User: Here is the target, a DUF493 domain-containing protein from Woeseiaceae: MTDESLLEFPSDFPIKMIGQDSPEFRTLARTLVEKHTGVLPDSALQAAVSRNGRFVSITATITATSQQQLDDIYHELTAHEDVLMAL

Here is the starting antibody Fv: VH: EVQLQQSGPGLVKPSQTLSLTCAISGDSITANFAILNWIRQSPSRGLEWLGRTDFNLIFRNDYAVSVKSRITINPDTSKNQFSLQLNSVTPEDTAVYYCARLRHLEDGDGWTLFTDVWGQGTMVTVSS VL: QAVVTQPASVSGSPGQSITISCTGTSSGGRRFGGVSWYQQHPGKAPKLIIYEDDERASGISYRFSGSKSGNTASLTISGLQAEDEANYYCSSIPSLTSFGGGTKVTVL

This is the structural model for those sequences.
């Protein structure tokens, strides 16, 4: 009766990942998401630095195919020690 | 003028479930990524983060390792509130419990992440 | 999980300046920075005073300032007043998930 997902799939979903800013973290963020989506175009990824310049927010906008896909991505992001927050 | 108002019982027996509610006024529970936290404080452990629920099109939870087998945080958009449930409590769960909102703001100078409001606190004693 | 260390207490006389240190170590790959400082008077919830190392929260006196050098953040209270007597906690990003043990400030 009640659907546990409030999203209708496929759905454009902006995954936000926060970590210390480095080329390594920017590559990591892409890699972790692409493990579940396949190759993303550069236009799907946007970076914003924190006011103090030490942290970065990487937003990967994906076309999510299911709630399970989203859950798998977030499980991997939250388990990774260099991903400080996944929103 | 965003405010967080906590409610819930202050005395819970061992092995039972601690249940608290945090109501939000002055803003929507879904505003600004809605990063909504539960924290507790005791003399022996100080301030201890328990978990949060974050809104980005849907709510998603993250819990501290120390409690993740026993904790549930539930957002309720219809009541504009979020709850804490902590199962199988022991006297070591005695603490003052706080809800707090973390705000993620972006502007032309970059983004910031800061705590803009705390609930008033609820003293919970776990005792026979 | 980063370990964050603060002195247990600091004291000063009215009108003086005091400094509270907050030292972090990387543990499990996490890094120290983006430090927030919270003031807590007895019986009240913590109150944000500084975030992002040195940004003053809205409504907070200019007597409070923050800084960071390497793995040590500092909170300075200038012109010490009786109402500054409280506990002070630091936390690094991700905010609220890792607190120092707190520093009791005593105004003599």
């Amino acid at each position: 009766m009640t659907d546990e997902s409030l999203l209708e799939f496929p759905s454009d979903f902006p995954i936000k990942m926060i970590g210390q800013d480095s080329p390594e973290f920017r590559t990591l963020a892409r890699t972790l998401v692409e493990k579940h989506t396949g190759v993303l175009p550069d236009s799907a990824l946007q970076a914003a630095v924190s006011r103090n310049g030490r942290f970065v927010s990487i937003t990967a906008t994906i076309t999510a195919t299911s709630q399970q896909q989203l859950d798998d991505i977030y499980h991997e992001l939250t388990a990774h020690e260099d991903v400080l927050m996944a929103l | 003028e965003v405010q967080l108002q906590q409610s819930g019982p202050g005395l819970v027996k061992p092995s039972q479930t601690l249940s608290l509610t945090c109501a939000i006024s002055g803003d929507s529970i879904t505003a600004n990524f809605a990063i909504l936290n539960w924290i507790r404080q005791s003399p022996s452990r100080g301030l201890e983060w328990l978990g949060r629920t974050d809104f980005n099109l849907i709510f998603r939870n993250d819990y501290a390792v120390s409690v993740k087998s026993r904790i549930t945080i539930n957002p309720d958009t219809s009541k504009n509130q979020f709850s804490l449930q902590l199962n199988s409590v022991t006297p070591e769960d005695t603490a003052v419990y706080y809800c707090a909102r973390l705000r993620h703001l972006e502007d032309g100078d970059g983004w910031t992440l800061f705590t803009d409001v705390w609930g008033q606190g609820t003293m919970v004693t776990v005792s026979s | 999980q980063a370990v964050v260390t603060q002195p247990a207490s600091v004291s000063g006389s009215p009108g003086q300046s005091i400094t509270i240190s907050c030292t972090g170590t990387s543990s499990g790959g996490r890094r120290f920075g983006g430090v927030s400082w919270y003031q807590q008077h007895p019986g009240k919830a913590p109150k944000l005073i500084i975030y992002e190392d040195d940004e003053r929260a809205s409504g907070i006196s200019y007597r409070f300032s923050g800084s960071k050098s390497g793995n040590t953040a500092s909170l300075t209270i200038s012109g010490l007043q009786a109402e500054d007597e409280a506990n002070y906690y630091c936390s690094s990003i991700p905010s609220l998930t890792s607190f120092g043990g707190g520093t009791k400030v005593t105004v003599l």

Where do they meet?

Expert: Mostly along the target's strands. With each chain numbered sequentially, heavy-chain Phe33, Ile35, Asp54 and Asn56 surround the target's last residue, Leu87. Heavy-chain Trp111 lies across target Ile18, Ala48 to Ser50 and Phe55 to Ser57, while the light chain reaches target Gln20, Leu84 and Met85. These structures and all the effects of substitutions come from computation, not from experiment.

User: What happens with heavy-chain tryptophan in place of Phe59 and serine in place of Asp109?

Expert: Predicted affinity rises, and this design becomes the reference on which new substitutions are made. Position 59 has no stable target contact either way, and position 109 still only grazes target Arg51. Light-chain Glu52 gains a backbone hydrogen bond to target Arg54, but the substituted residues' own contacts don't explain the gain.

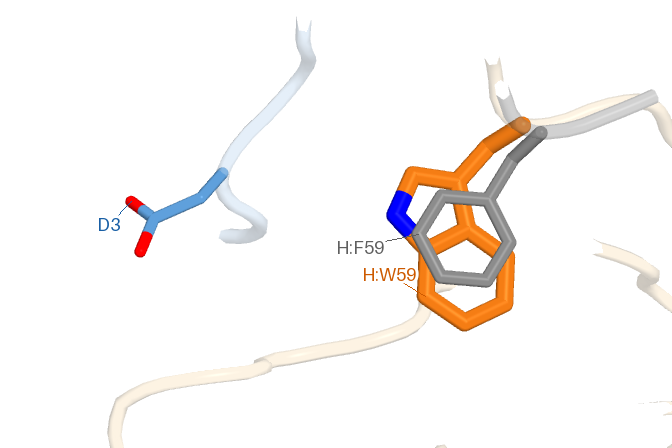
Heavy-chain tryptophan (orange) in place of Phe59 (gray), with target Asp3 (blue). Throughout, dashed lines are the polar contacts of just the one model drawn; a bond that most other predictions lack is treated as absent in the text.

User: How about arginine in place of heavy-chain Asn56 and methionine in place of light-chain Phe32?

Expert: Computed binding goes down. Asn56 packs against target Phe13 and Leu87 and hydrogen-bonds to the target backbone at Pro14 and Leu87. Arginine only brushes these residues, perhaps being too long to reproduce the bonds. Methionine makes no lasting contact, and neighboring light-chain Arg31 loses target Gln20, so either substitution may contribute.

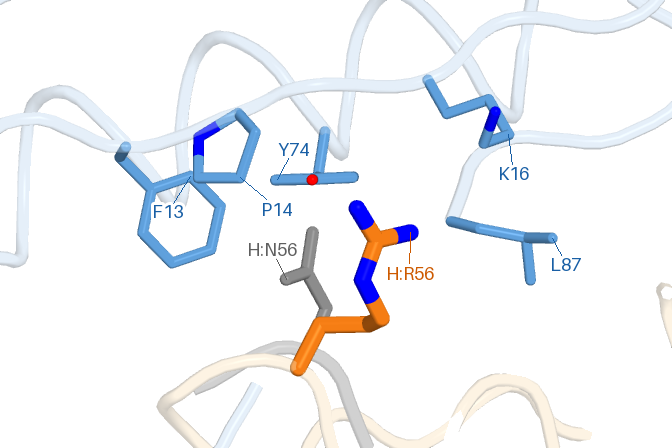
Arginine in place of heavy-chain Asn56, with target Phe13, Pro14 and Leu87.

User: And light-chain leucine in place of Ile93, with aspartate in place of Pro94?

Expert: Predicted affinity hardly moves, so the reference stays. Leucine keeps target Leu84 but loses Phe55, and aspartate gives up proline's packing against target Met85. These particular nonpolar contacts seem dispensable.

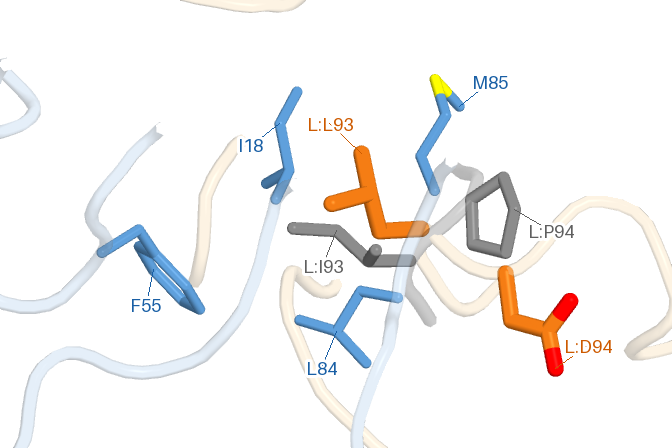
Light-chain leucine in place of Ile93 and aspartate in place of Pro94, with target Phe55, Leu84 and Met85.

User: What about tyrosine in place of heavy-chain Trp59, plus light-chain asparagine in place of Asp53 and leucine in place of Pro94?

Expert: This design is predicted to bind more weakly. Neutral asparagine cannot keep Asp53's salt bridge with target Arg54, a plausible cost, though it isn't isolated. Leucine trades target Met85 for Ile18, Phe55 and Leu84, while position 59 stays off the target.

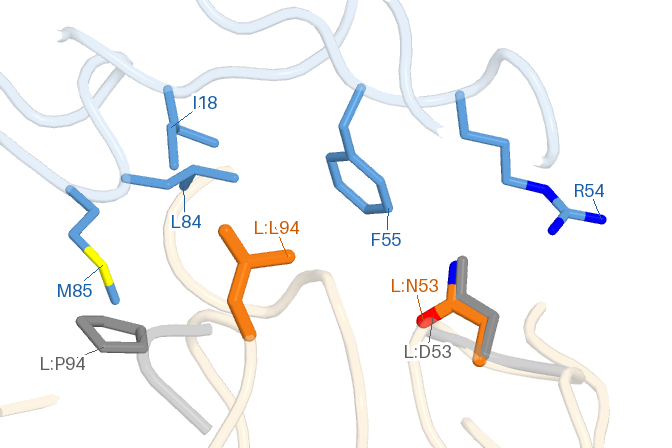
Light-chain leucine in place of Pro94 and asparagine in place of Asp53, with target Arg54, Phe55 and Leu84.

User: Suppose the heavy chain has valine in place of Phe33 and phenylalanine in place of Asn56.

Expert: Predicted affinity falls sharply. The smaller valine loses Phe33's packing against target Lys16 and Leu87. Phenylalanine at 56 touches both, but its ring cannot make asparagine's hydrogen bonds to the target backbone. Heavy-chain Asp54 also leaves target Leu87, suggesting that the fit around the terminus loosens.

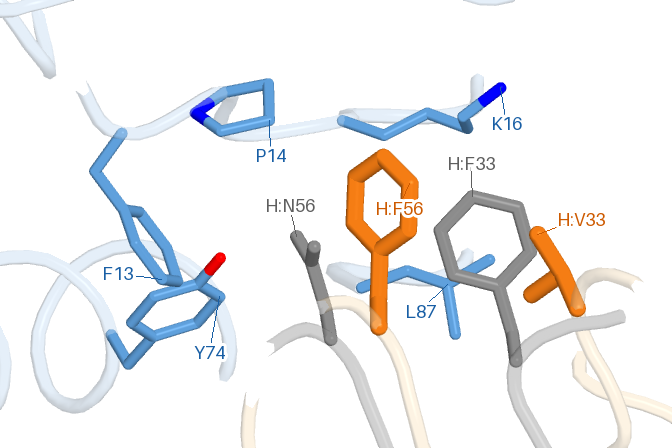
Heavy-chain phenylalanine in place of Asn56 and valine in place of Phe33, with target Pro14, Lys16 and Leu87.

User: What of threonine in place of heavy-chain Trp111 and valine in place of light-chain Ile93?

Expert: Computed binding stays about level. Threonine loses target Ile18, Phe55 and Val56 and several hydrogen bonds, but keeps the backbone pairing with target Val49. Valine retains only target Leu84. New packing by heavy-chain Leu102 and His104 may compensate.

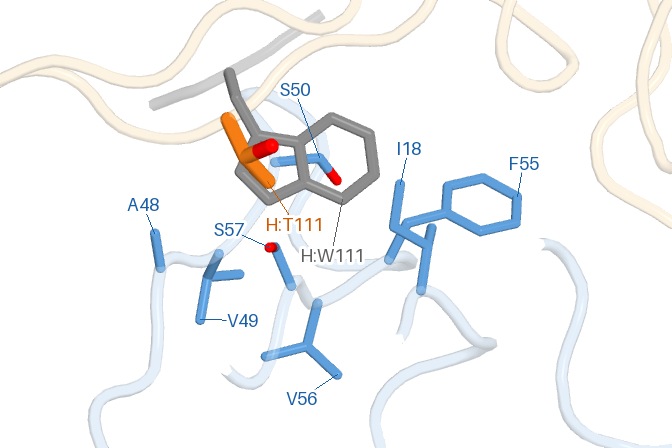
Threonine in place of heavy-chain Trp111, with target Ile18, Val49 and Ser57.

User: And light-chain glutamine in place of Phe32, with valine in place of Pro94?

Expert: The calculation has no clear preference. Phe32 only skims target Gln20, so glutamine has little contact to lose. Valine rests against target Leu84 instead of Met85, exchanging one nonpolar neighbor for another.

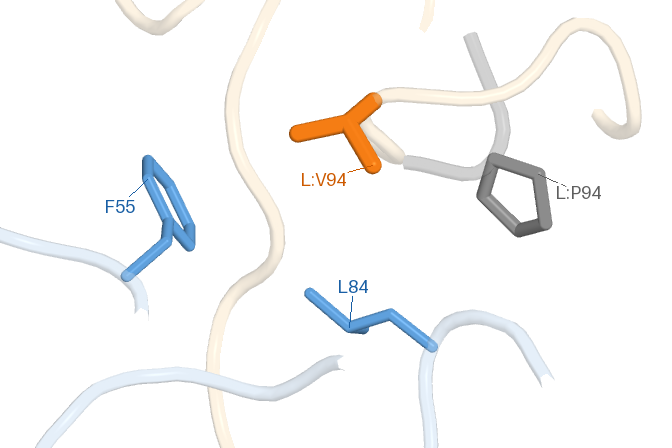
Valine in place of light-chain Pro94, with target Phe55 and Leu84 and the old binder overlaid on the new pose.

User: What about light-chain isoleucine in place of Arg31 and alanine in place of Pro94?

Expert: Predicted affinity is essentially unchanged. Isoleucine lacks arginine's polar side chain but hydrogen-bonds to target Gln20 through the backbone, which may suffice. Alanine contacts target Phe55 rather than Met85.

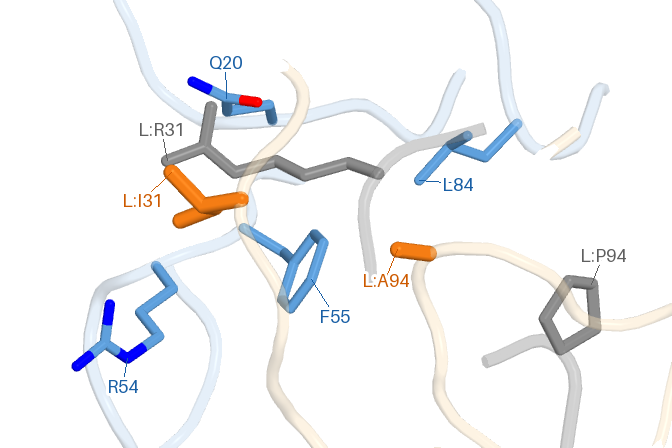
Light-chain isoleucine in place of Arg31 and alanine in place of Pro94, with target Gln20 and Phe55 and the old binder overlaid on the new pose.

User: Take heavy-chain valine in place of Phe55 and tyrosine in place of Arg60, plus aspartate in place of light-chain Gly34.

Expert: That combination is strongly disfavored by the calculation. Tyrosine keeps target Tyr74 and hydrogen-bonds to Thr78, but forfeits arginine's salt bridge with target Asp71. Aspartate brings a charge against the target's nonpolar Phe55, while heavy-chain position 55 remains without stable contact. The pose shifts, and heavy-chain Phe33 and Asp54 come off target Leu87. That may be the main cost, but no single substitution can be blamed.

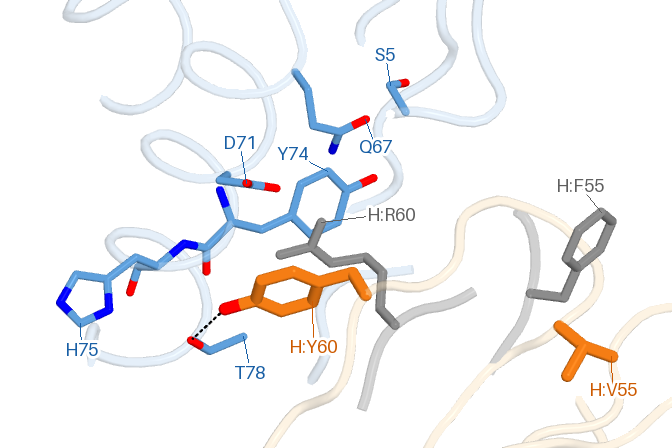
Heavy-chain tyrosine in place of Arg60 and valine in place of Phe55, with target Asp71, Tyr74 and Thr78.

User: How does tyrosine in place of heavy-chain Asp54 fare with glycine in place of light-chain Arg31?

Expert: It is predicted to bind about as tightly as the reference. Tyrosine keeps the contact with target Leu87 and adds a hydrogen bond to the backbone of target Ala86, while glycine loses target Gln20. Gain and loss may cancel, or both may be minor.

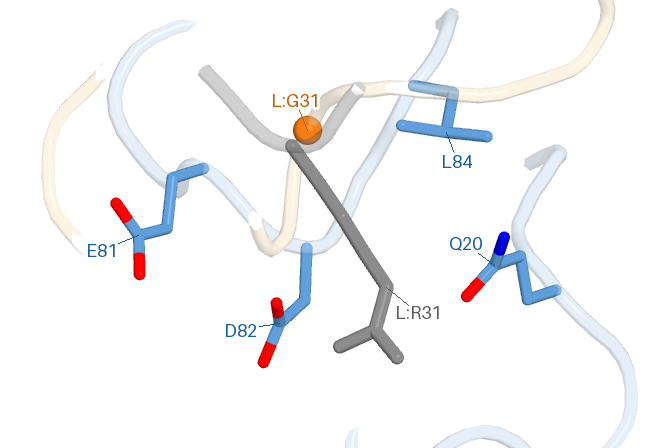
Glycine in place of light-chain Arg31, with target Gln20, Glu81 and Leu84.

User: What about heavy-chain phenylalanine in place of Trp59 and aspartate in place of His104, with phenylalanine in place of light-chain Ile93?

Expert: Computed binding goes down steeply. Aspartate adds a salt bridge with target Lys16, the restored Phe59 touches target Glu4, and the bulkier Phe93 trades target Phe55 for Ile18 and Met85. However, heavy-chain Asn56 loses both its packing and its hydrogen bond with target Leu87, which may outweigh the additions. Which substitution causes this is unclear.

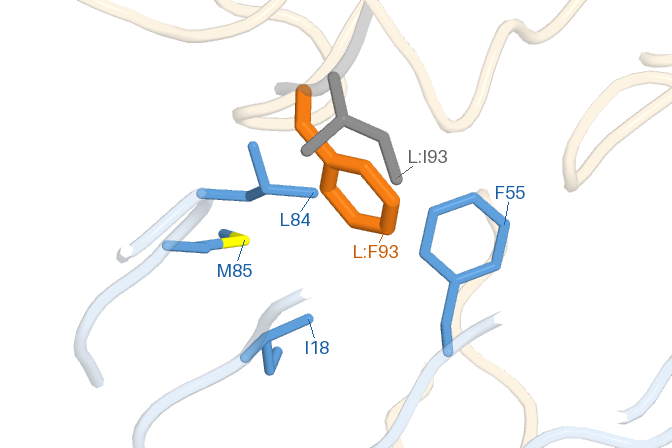
Phenylalanine in place of light-chain Ile93, with target Ile18, Phe55, Leu84 and Met85.

User: And heavy-chain valine in place of Ile35, glutamine in place of Phe55 and leucine in place of Trp111?

Expert: Together they are expected to hurt. Valine still meets target Leu87, but heavy-chain Phe33 no longer does. Leucine covers less of the target than tryptophan, though the design with threonine there holds level. Position 55 has no stable contact before or after, so any effect of glutamine is probably indirect, perhaps through loop shape.

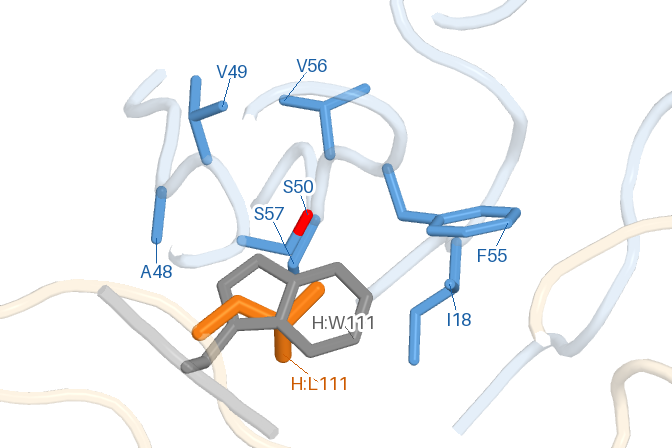
Leucine in place of heavy-chain Trp111, with target Ala48, Val49 and Phe55.

User: What does glycine in place of heavy-chain Ser109 do with asparagine in place of light-chain Gly33?

Expert: It makes little difference to predicted affinity. Position 109 still just brushes target Arg51. Asparagine hydrogen-bonds to target Gln20 and packs against Phe55, but light-chain Arg31 and Ile93 lose their packing there, so contacts seem merely redistributed.

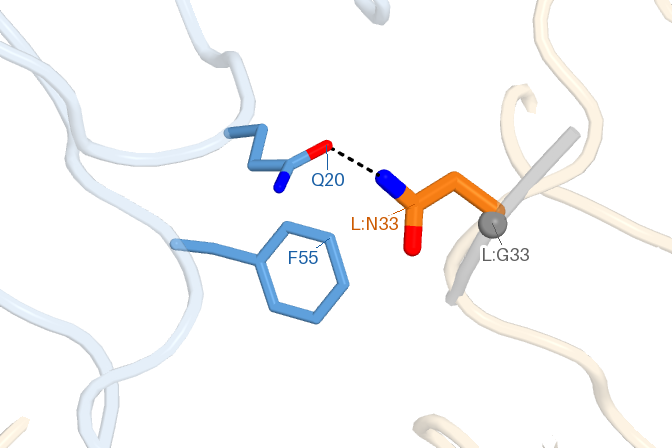
Asparagine in place of light-chain Gly33, with target Gln20 and Phe55.

User: How about heavy-chain tyrosine in place of Phe33 and isoleucine in place of Asp54, with glutamate in place of light-chain Arg31?

Expert: This design is predicted to bind more tightly, and all three substitutions enter the reference. Tyrosine preserves the aromatic packing against target Lys16 and Leu87. Isoleucine offers target Leu87 a nonpolar neighbor and removes a negative charge near the terminus, which may suit it. Glutamate loses arginine's packing on target Gln20 but has a backbone hydrogen bond to it. Heavy-chain Arg60 swaps its salt bridge for a bond to the backbone of target Ala86, and heavy-chain His104 hydrogen-bonds to target Lys16. The credit belongs to the combination.

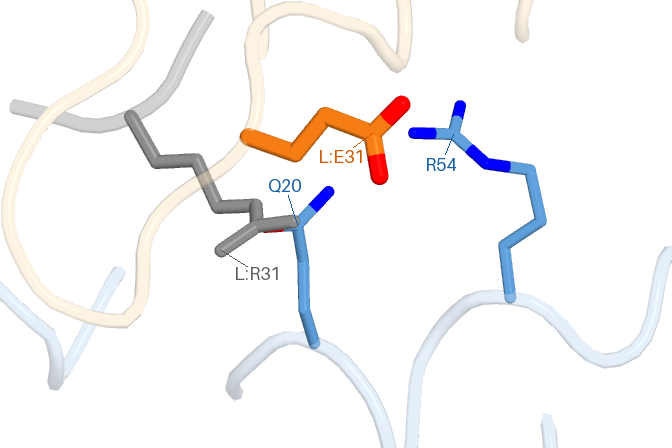
Glutamate in place of light-chain Arg31, with target Gln20 and Arg54 and the old binder overlaid on the new pose.

User: And phenylalanine in place of heavy-chain Tyr33, with aspartate in place of light-chain Pro94?

Expert: Computed binding holds steady, and the reference keeps its tyrosine. Either ring lies against target Lys16 and Leu87, suggesting that the hydroxyl matters little. Aspartate exchanges proline's contact with target Leu84 for one with Phe55 and a hydrogen bond to Gln20.

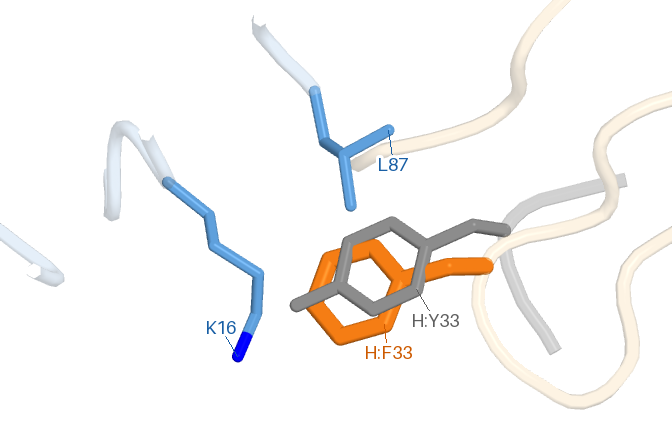
Phenylalanine in place of heavy-chain Tyr33, with target Lys16 and Leu87.

User: What about heavy-chain phenylalanine in place of Ile58, lysine in place of Arg60 and tyrosine in place of His104?

Expert: They are expected neither to help nor to hurt overall. Phenylalanine keeps target Phe13 and trades Leu7 for Leu70 and Tyr74. Lysine stays against target Tyr74 without arginine's bond to Ala86. Tyrosine reaches target Ile18 and hydrogen-bonds to Ser57 instead of Lys16. These look like even exchanges.

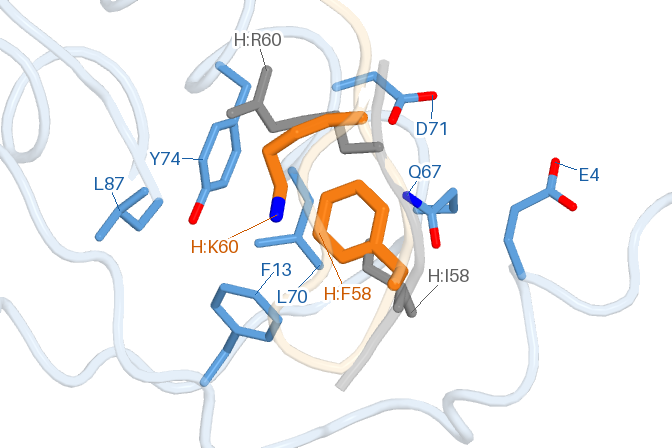
Heavy-chain phenylalanine in place of Ile58 and lysine in place of Arg60, with target Phe13, Leu70 and Tyr74.

User: Suppose the light chain has threonine in place of Gly29, glycine in place of Glu31 and leucine in place of Pro94.

Expert: Predicted affinity remains similar. Positions 29 and 31 lose their backbone hydrogen bonds to target Asp82 and Gln20. Leucine extends proline's packing from target Leu84 to Ile18 and Phe55, possibly offsetting that.

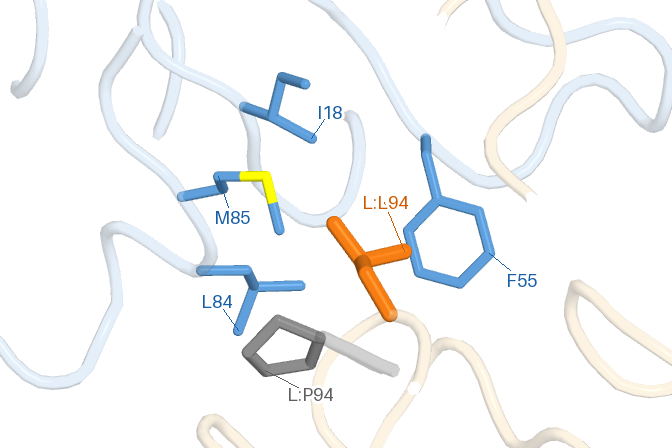
Leucine in place of light-chain Pro94, with target Ile18, Phe55 and Leu84.

User: And light-chain lysine in place of Ser27, with serine in place of Glu52?

Expert: Computed binding is about the same. Lysine only grazes target Glu81 and forms no salt bridge, while serine, like glutamate, scarcely reaches target Asn52. Both positions appear peripheral.

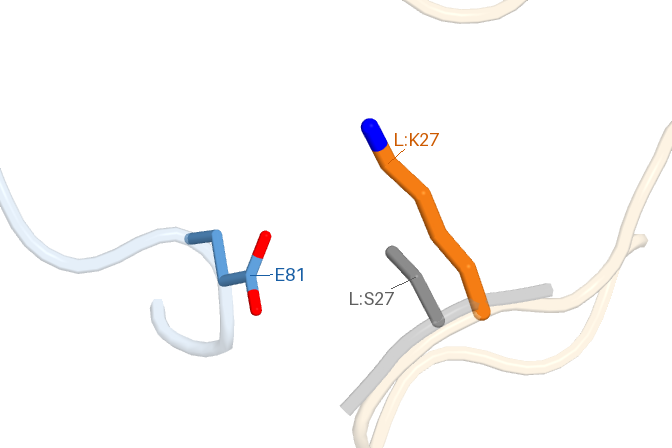
Lysine in place of light-chain Ser27, with target Glu81.

User: Which design comes out best overall?

Expert: The current reference, with heavy-chain Tyr33, Ile54, Trp59 and Ser109 and light-chain Glu31. It is predicted to bind far more tightly than the start, and its interface is modelled with confidence.

Its sequence is: VH: EVQLQQSGPGLVKPSQTLSLTCAISGDSITANYAILNWIRQSPSRGLEWLGRTIFNLIWRNDYAVSVKSRITINPDTSKNQFSLQLNSVTPEDTAVYYCARLRHLEDGSGWTLFTDVWGQGTMVTVSS VL: QAVVTQPASVSGSPGQSITISCTGTSSGGREFGGVSWYQQHPGKAPKLIIYEDDERASGISYRFSGSKSGNTASLTISGLQAEDEANYYCSSIPSLTSFGGGTKVTVL

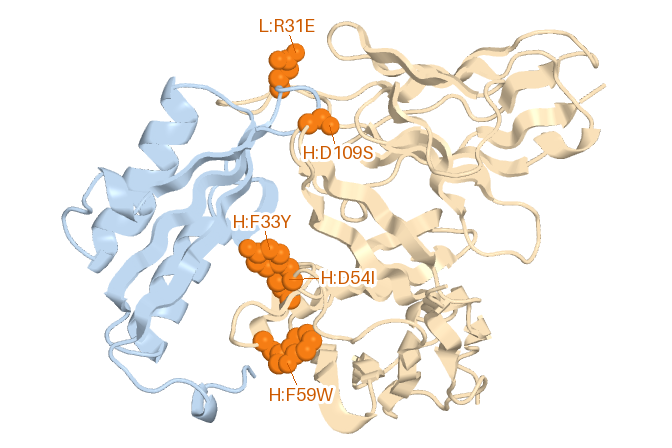
The final complex, with the target pale blue, the binder pale orange and side chains that differ from the start as orange spheres.

User: What does this target want from a binder?

Expert: Above all, the predictions favor a close fit around target Leu87. On the heavy chain, that means an aromatic ring at 33, asparagine at 56 to hydrogen-bond with the target backbone, and probably nonpolar side chains at 35 and 54. Every strongly disfavored design loses contacts here, although the substitutions come in groups, so individual roles are inferred.

The calculation also appears to favor light-chain Asp53 opposite target Arg54, a long basic side chain at heavy-chain 60 against target Tyr74, and backbone pairing between heavy-chain 111 and target Val49. Light-chain 31 and 94 accept varied side chains.

The predictions argue against bulky residues at heavy-chain 56, shrinking heavy-chain 33 and, more tentatively, replacing heavy-chain Phe55. They also disfavor designs that gain a salt bridge or extra packing elsewhere while loosening the fit around target Leu87.